# Side-chain requirements of a minibinder against RspR

The target is the HTH-type transcriptional repressor RspR from Actinomycetes.

Target sequence: MPPTFSLPASRTEVVLEEIRRGILTKELRPGQPLVEAELAQRLGVSKTPVREALKVLSNSGLVTFSPYKGASVRVVDAELAKAVYDVRLVLEPEAVRRSVEAAAQGRSPLLDEAAAALKEASAAITARDNAELSLANRRFHRALYRGCGNPLLIDILDDLKDRAALISVVGWEANPSWRKELTEHKAILAAAKKGDADAAAELVRAHIGDFLERILGAIGD

Starting binder sequence: MLTRDEEAEQWYREIIQYHEEYRRKKRRHHHHHHHDDDDDDDLQFDRRFLKVQLRVYFRRFPDHRRYDELRRLYKRLFGGDDDDDIFRRLR

All structures and binding effects described here are computed predictions, not measurements.

## 1. Binder positions 48, 55 and 56

Variant p.Arg48Asn/p.Arg55Lys/p.Val56Leu is predicted to be strongly affinity-lowering, so the starting design remains the template. In the template's second helix, Arg48 hydrogen-bonds to the backbone of target Gln41, Arg55 forms a salt bridge with target Glu18, and Val56 rests against target Glu17. The variant cannot be placed reliably, leaving the responsible mutation unknown.

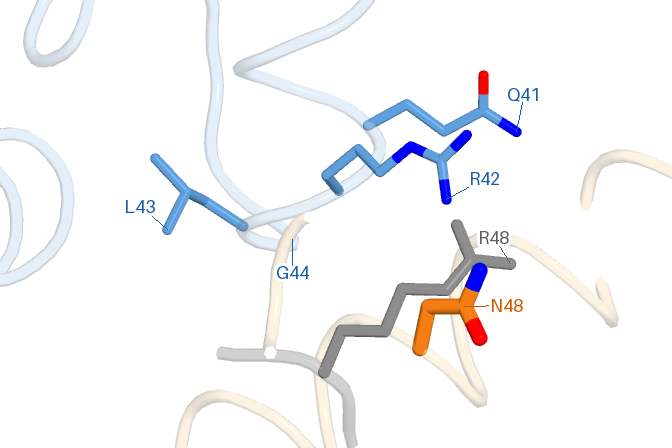
Mutation p.Arg48Asn near target Gln41 to Gly44, with the old side chain gray, the new one orange and target residues blue. The close-ups each come from a single predicted structure, whose polar contacts are dashed; some don't hold up in repeat predictions, and the text doesn't count them.

## 2. Binder positions 14, 85 and 90

Our model estimates that p.Glu14Met/p.Asp85Asn/p.Leu90Asn diminishes binding, and the template stands. Met14, in the first helix, gains contact with target Ala9 and Val14, while Asn85 removes a negative charge beside target Glu27. However, the small, polar Asn90 gives up the leucine's packing against target Glu38 and Arg42, which may outweigh both changes.

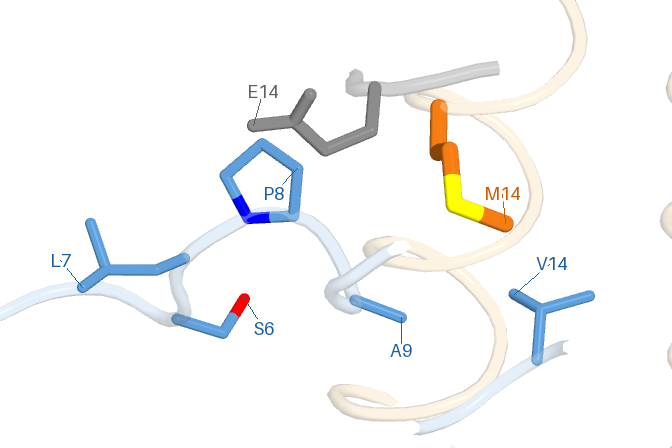
Mutation p.Glu14Met near target Ala9 and Val14.

## 3. Binder positions 45, 87 and 89

In the p.Phe45Met/p.Phe87Trp/p.Arg89Asp variant, the predicted interaction is strengthened, and this design becomes the template. In the C-terminal loop, Trp87 keeps the phenylalanine's contacts, including target Ile19, Leu28, Leu39 and Leu43, and its larger ring also reaches Arg42. Asp89 forms a salt bridge with that same target arginine, which Arg89 only grazed. Met45 retains target Gln41 and Gly44 but loses Val45. No mutation can be credited individually.

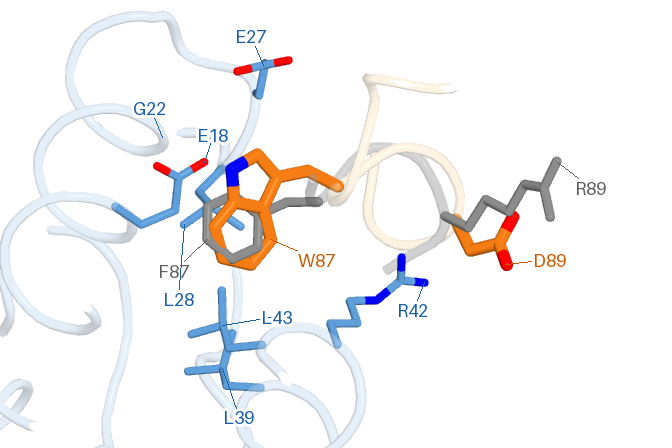
Mutations p.Phe87Trp and p.Arg89Asp with target Leu28, Leu39, Arg42 and Leu43.

## 4. Binder positions 14, 59 and 91

When p.Glu14Leu/p.Arg59Glu/p.Arg91His is applied, binding is expected to weaken, so the template is kept. Glu59 turns a like-charge approach to target Arg21 into a salt bridge but forfeits the bridge to target Glu18, possibly the more valuable partner. Leu14 gains contact with target Ala9, and position 91 stays peripheral.

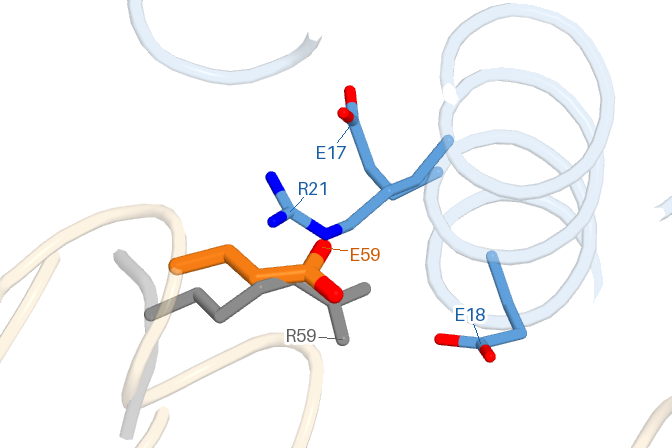
Mutation p.Arg59Glu with target Glu17, Glu18 and Arg21.

## 5. Binder position 49

Variant p.Phe49Leu is predicted to be strongly affinity-lowering and is discarded. Phe49, in the second helix, spans target Arg11, Val14, Gly44 and Val45. Leucine loses Val14, and fresh contacts from other binder residues do not compensate. Hydrophobicity alone therefore seems insufficient: this surface probably needs the breadth of an aromatic ring.

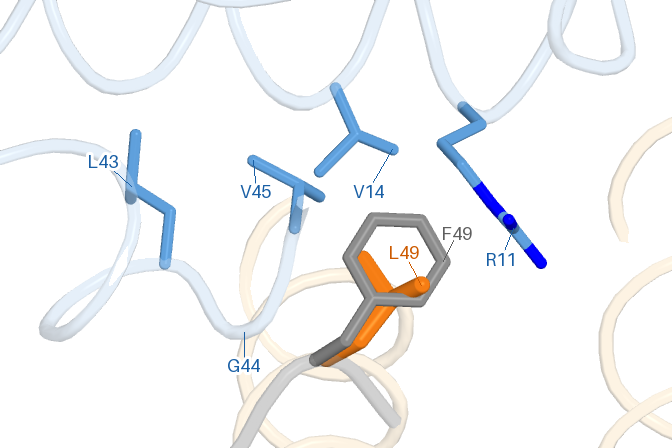
Mutation p.Phe49Leu with target Arg11, Val14, Gly44 and Val45.

## 6. Binder position 47

Our model estimates that p.Arg47Lys leaves binding essentially unchanged, and the template keeps its arginine. Neither side chain engages the target consistently, and the positive charge is conserved. Binder Tyr18 loses its contact with target Arg11 at no evident cost.

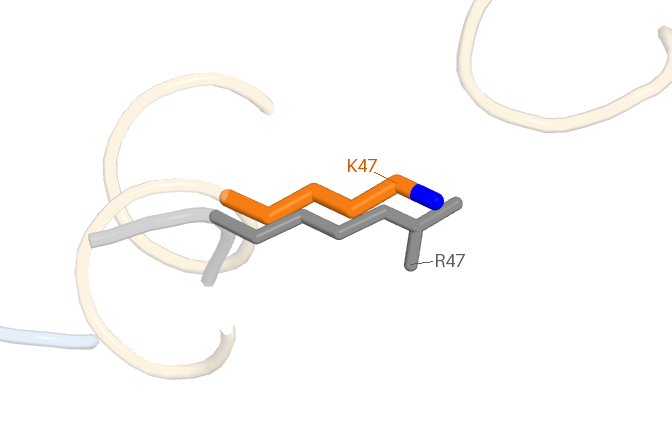
Mutation p.Arg47Lys, with no target residue close enough to be drawn.

## 7. Binder position 89

In the p.Asp89Pro variant, the predicted interaction is preserved, and the template is unchanged. Proline abandons the salt bridge to target Arg42 without making another lasting contact. That bridge thus appears dispensable, perhaps because ion pairs on flexible loops compete with water.

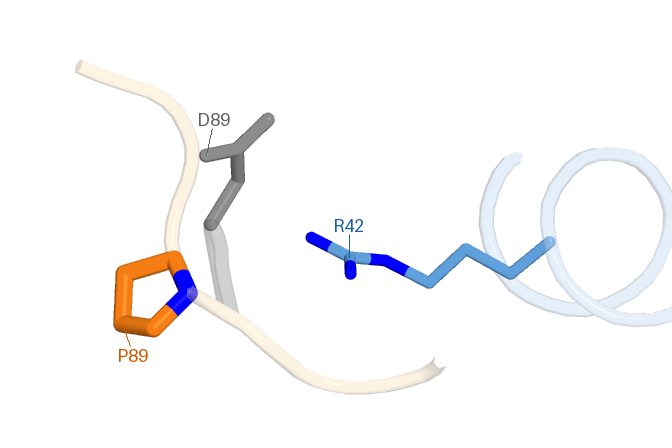
Mutation p.Asp89Pro near target Arg42.

## 8. Binder positions 48, 59 and 87

When p.Arg48Thr/p.Arg59Asp/p.Trp87Tyr is applied, binding should weaken according to the model, and the variant is dropped. Thr48 exchanges the hydrogen bond to target Gln41 for contact with Leu43 and Gly44. Asp59 pairs with target Arg21 instead of Glu18, echoing round 4. Tyr87 hydrogen-bonds to target Glu18 but no longer reaches Ile19, Gly22 or Arg42. Any of these trades could be costly.

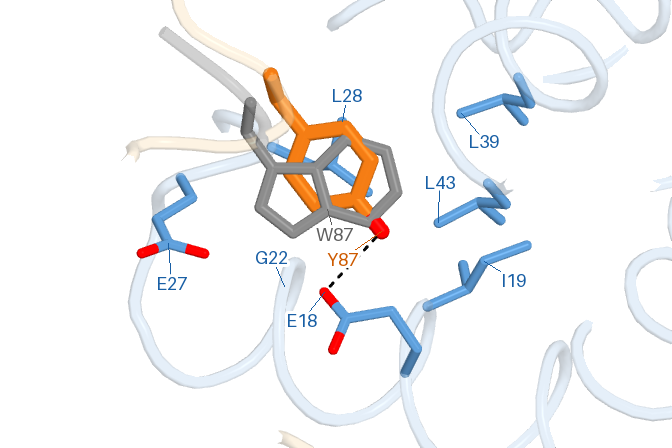
Mutation p.Trp87Tyr with target Glu18, Ile19, Leu28, Leu39 and Leu43.

## 9. Binder positions 48, 53 and 59

Variant p.Arg48His/p.Gln53Phe/p.Arg59Val is predicted to be strongly affinity-lowering, and the template stays. No dependable binding geometry emerges. The mutations remove the arginines that bond to target Gln41 and Glu18, and put a bulky ring where Gln53 meets target Val14. Lost polar anchors and crowding are both plausible causes.

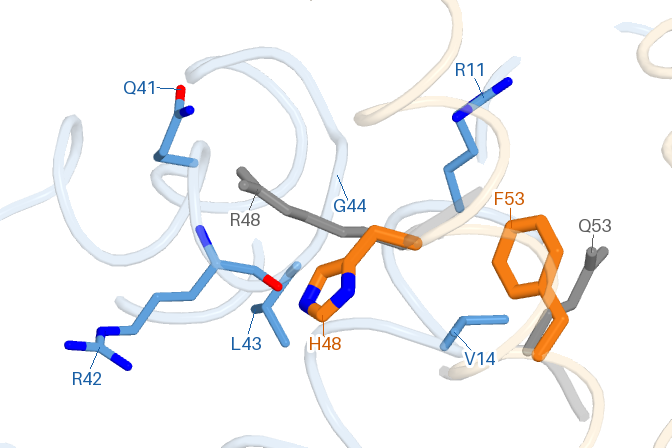
Mutations p.Arg48His and p.Gln53Phe, laid onto the template's pose, near target Val14 and Gln41.

## 10. Binder position 85

Our model estimates that p.Asp85Asn boosts binding, and the variant becomes the template. Asp85 holds a negative charge close to target Glu27, whereas the similarly sized but neutral asparagine lies against it, presumably relieving repulsion. The backbone of binder Arg88 also gains a hydrogen bond to target Arg42. The same mutation appeared in round 2, where its companions probably masked the benefit.

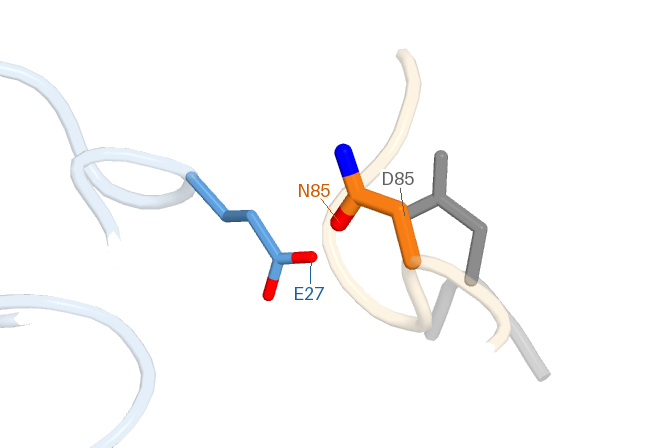
Mutation p.Asp85Asn beside target Glu27.

## 11. Binder positions 14, 89 and 90

In the p.Glu14Arg/p.Asp89Thr/p.Leu90Arg variant, the predicted interaction is weakened, so the template is retained. Arg14 gains a salt bridge to target Glu13, while Thr89 gives up only a marginal contact. As in round 2, replacing Leu90 sacrifices its packing against target Glu38 and Arg42. Binder Arg55 also loses its bridge to target Glu18, and either loss may contribute.

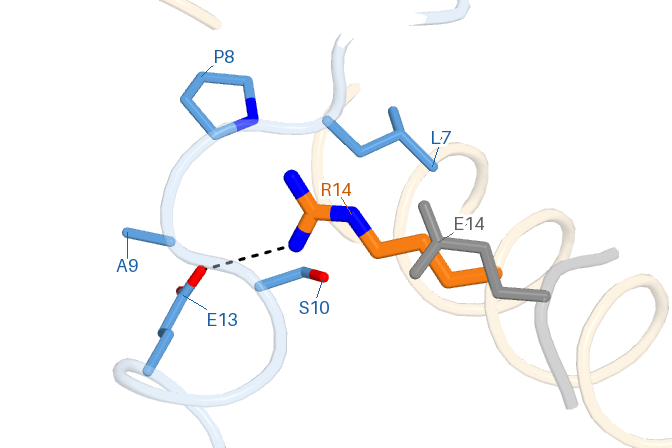
Mutation p.Glu14Arg with target Ser10 and Glu13.

## 12. Binder positions 45, 85 and 87

When p.Met45Phe/p.Asn85Asp/p.Trp87Phe is applied, binding is expected to weaken, and these reversions to the starting residues are not adopted. Asp85 again confronts target Glu27. Phe87 loses target Arg42 but gains a backbone hydrogen bond to Glu27, and Phe45 trades target Gln41 for Val45. Given round 10, the restored charge could suffice to explain the decline.

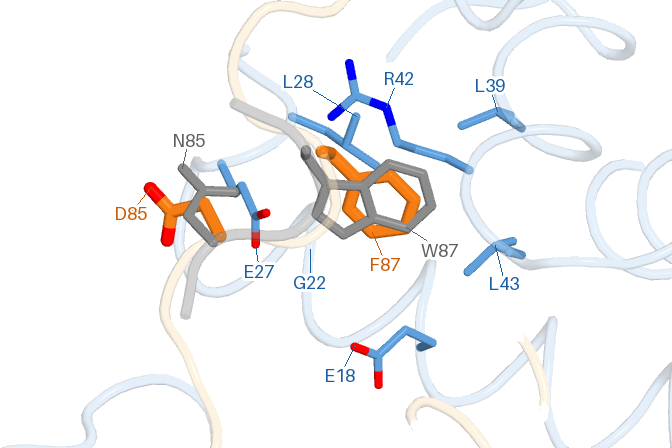
Mutations p.Trp87Phe and p.Asn85Asp with target Glu27, Leu28, Leu39 and Arg42.

## 13. Binder positions 7, 48 and 89

Variant p.Glu7Asn/p.Arg48Gln/p.Asp89Thr is predicted to be affinity-lowering and is set aside. Asn7 removes a like charge near target Glu13, and Thr89 hydrogen-bonds to target Arg42, although binder Arg88 ceases to do so. Gln48 shifts its hydrogen bond from the backbone of target Gln41 to that of Arg42. These contacts do not clearly explain the result, though replacing Arg48 again accompanies a predicted decline.

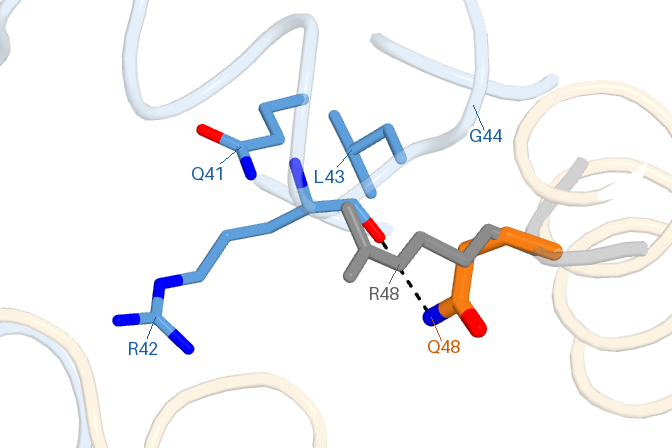
Mutation p.Arg48Gln with target Gln41 to Gly44.

## 14. Binder position 86

Our model estimates that p.Ile86Leu diminishes binding, so isoleucine stays. Leucine preserves the contact with target Glu18 and the backbone hydrogen bond to target Arg42, and even adds packing against the latter. However, binder Arg55 loses its salt bridge to Glu18. The differently branched side chain may disturb that neighboring pair.

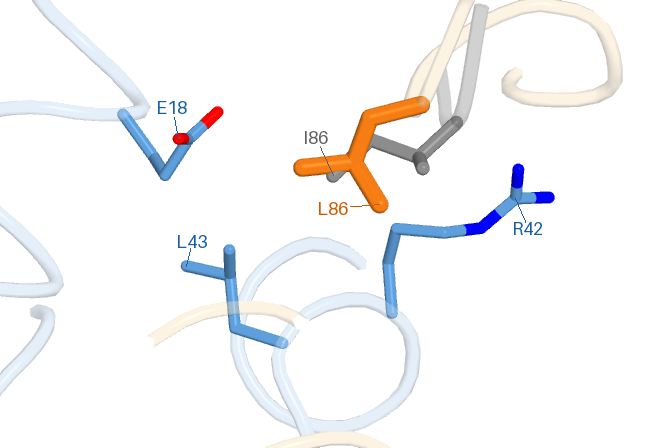
Mutation p.Ile86Leu with target Glu18, Arg42 and Leu43.

## 15. Binder position 14

In the p.Glu14Gly variant, the predicted interaction is preserved, and the template is unaltered. Glu14 only skims target Pro8 to Ser10, and glycine merely brushes Pro8. Since removing the side chain makes little difference, the glutamate probably contributes little to the interface.

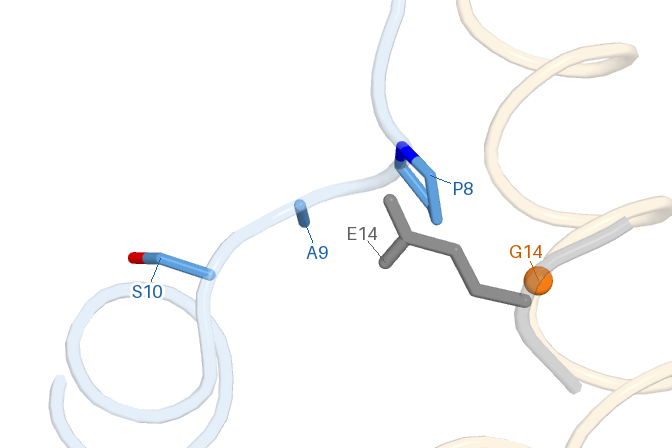
Mutation p.Glu14Gly near target Pro8, Ala9 and Ser10.

## 16. Binder positions 45, 49 and 87

When p.Met45His/p.Phe49Ser/p.Trp87His is applied, binding is expected to weaken sharply, and the template holds. The model finds no reliable arrangement of the complex. More polar residues replace Met45 and Phe49 around target Gly44, and Trp87 among the target's leucines, probably stripping away much of the hydrophobic interface.

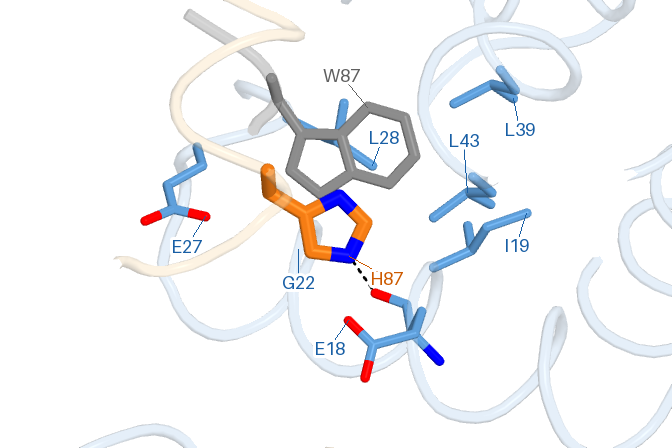
Mutation p.Trp87His with target Ile19, Leu28, Leu39 and Leu43.

## 17. Binder positions 49, 53 and 87

Variant p.Phe49His/p.Gln53Tyr/p.Trp87Asn is predicted to be strongly affinity-lowering and is not carried forward. Its placement is also uncertain. His49 offers a smaller, more polar ring, Tyr53 adds bulk beside target Val14, and Asn87 is unlikely to cover the tryptophan's nonpolar site. Their separate effects cannot be resolved.

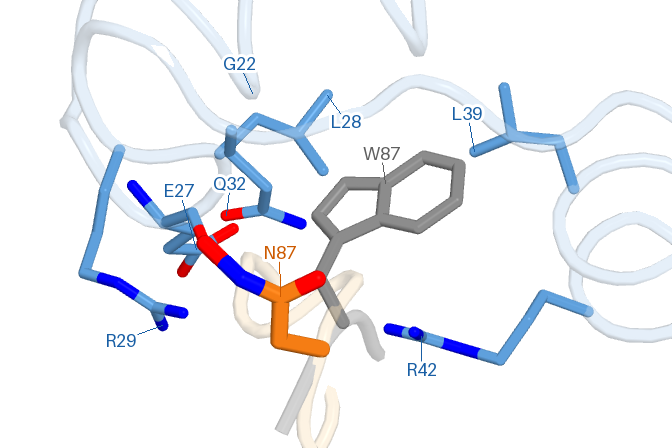
Mutation p.Trp87Asn with target Glu27, Leu28, Leu39 and Arg42.

## What the predictions favor

The best design is the template from round 10, carrying p.Phe45Met, p.Asp85Asn, p.Phe87Trp and p.Arg89Asp. It is predicted to bind better than the starting design, through a confidently modelled interface.

Final binder sequence: MLTRDEEAEQWYREIIQYHEEYRRKKRRHHHHHHHDDDDDDDLQMDRRFLKVQLRVYFRRFPDHRRYDELRRLYKRLFGGDDDDNIWRDLR

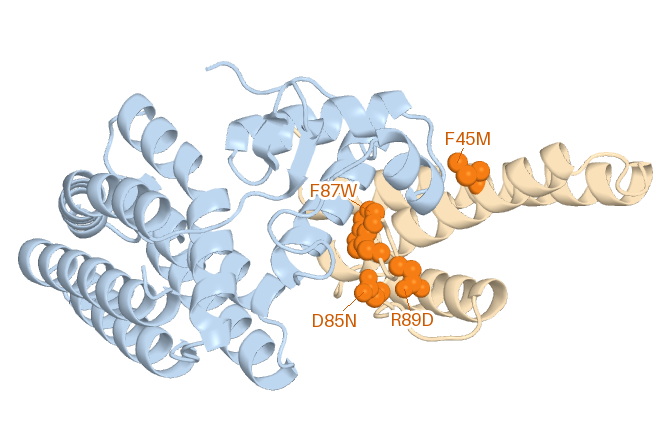
The final complex, with the target pale blue, the binder pale orange and side chains that differ from the start as orange spheres.

The predictions favor two aromatic anchors on the binder. Phe49 covers target Arg11, Val14, Gly44 and Val45, where even leucine is a poor substitute. A large ring at position 87, tryptophan in the best design, sits among target Ile19, Leu28, Leu39 and Leu43, although its advantage over phenylalanine is never isolated. Beside it, the model prefers isoleucine to leucine at 86 and appears to favor a hydrophobic Leu90 against target Glu38 and Arg42.

Around these anchors, the predictions favor neutral Asn85 beside target Glu27. They also support keeping Arg55 and Arg59 paired with target Glu18, and Arg48 bonded to the backbone of target Gln41, although these arginines are only replaced in combination with other mutations. Binder positions 14, 47 and 89 each tolerate the single substitution tested.

The changes to avoid, on this computed evidence, are small or polar residues at either anchor, an acidic residue facing target Glu27, and new contacts gained at the expense of the salt bridges to target Glu18.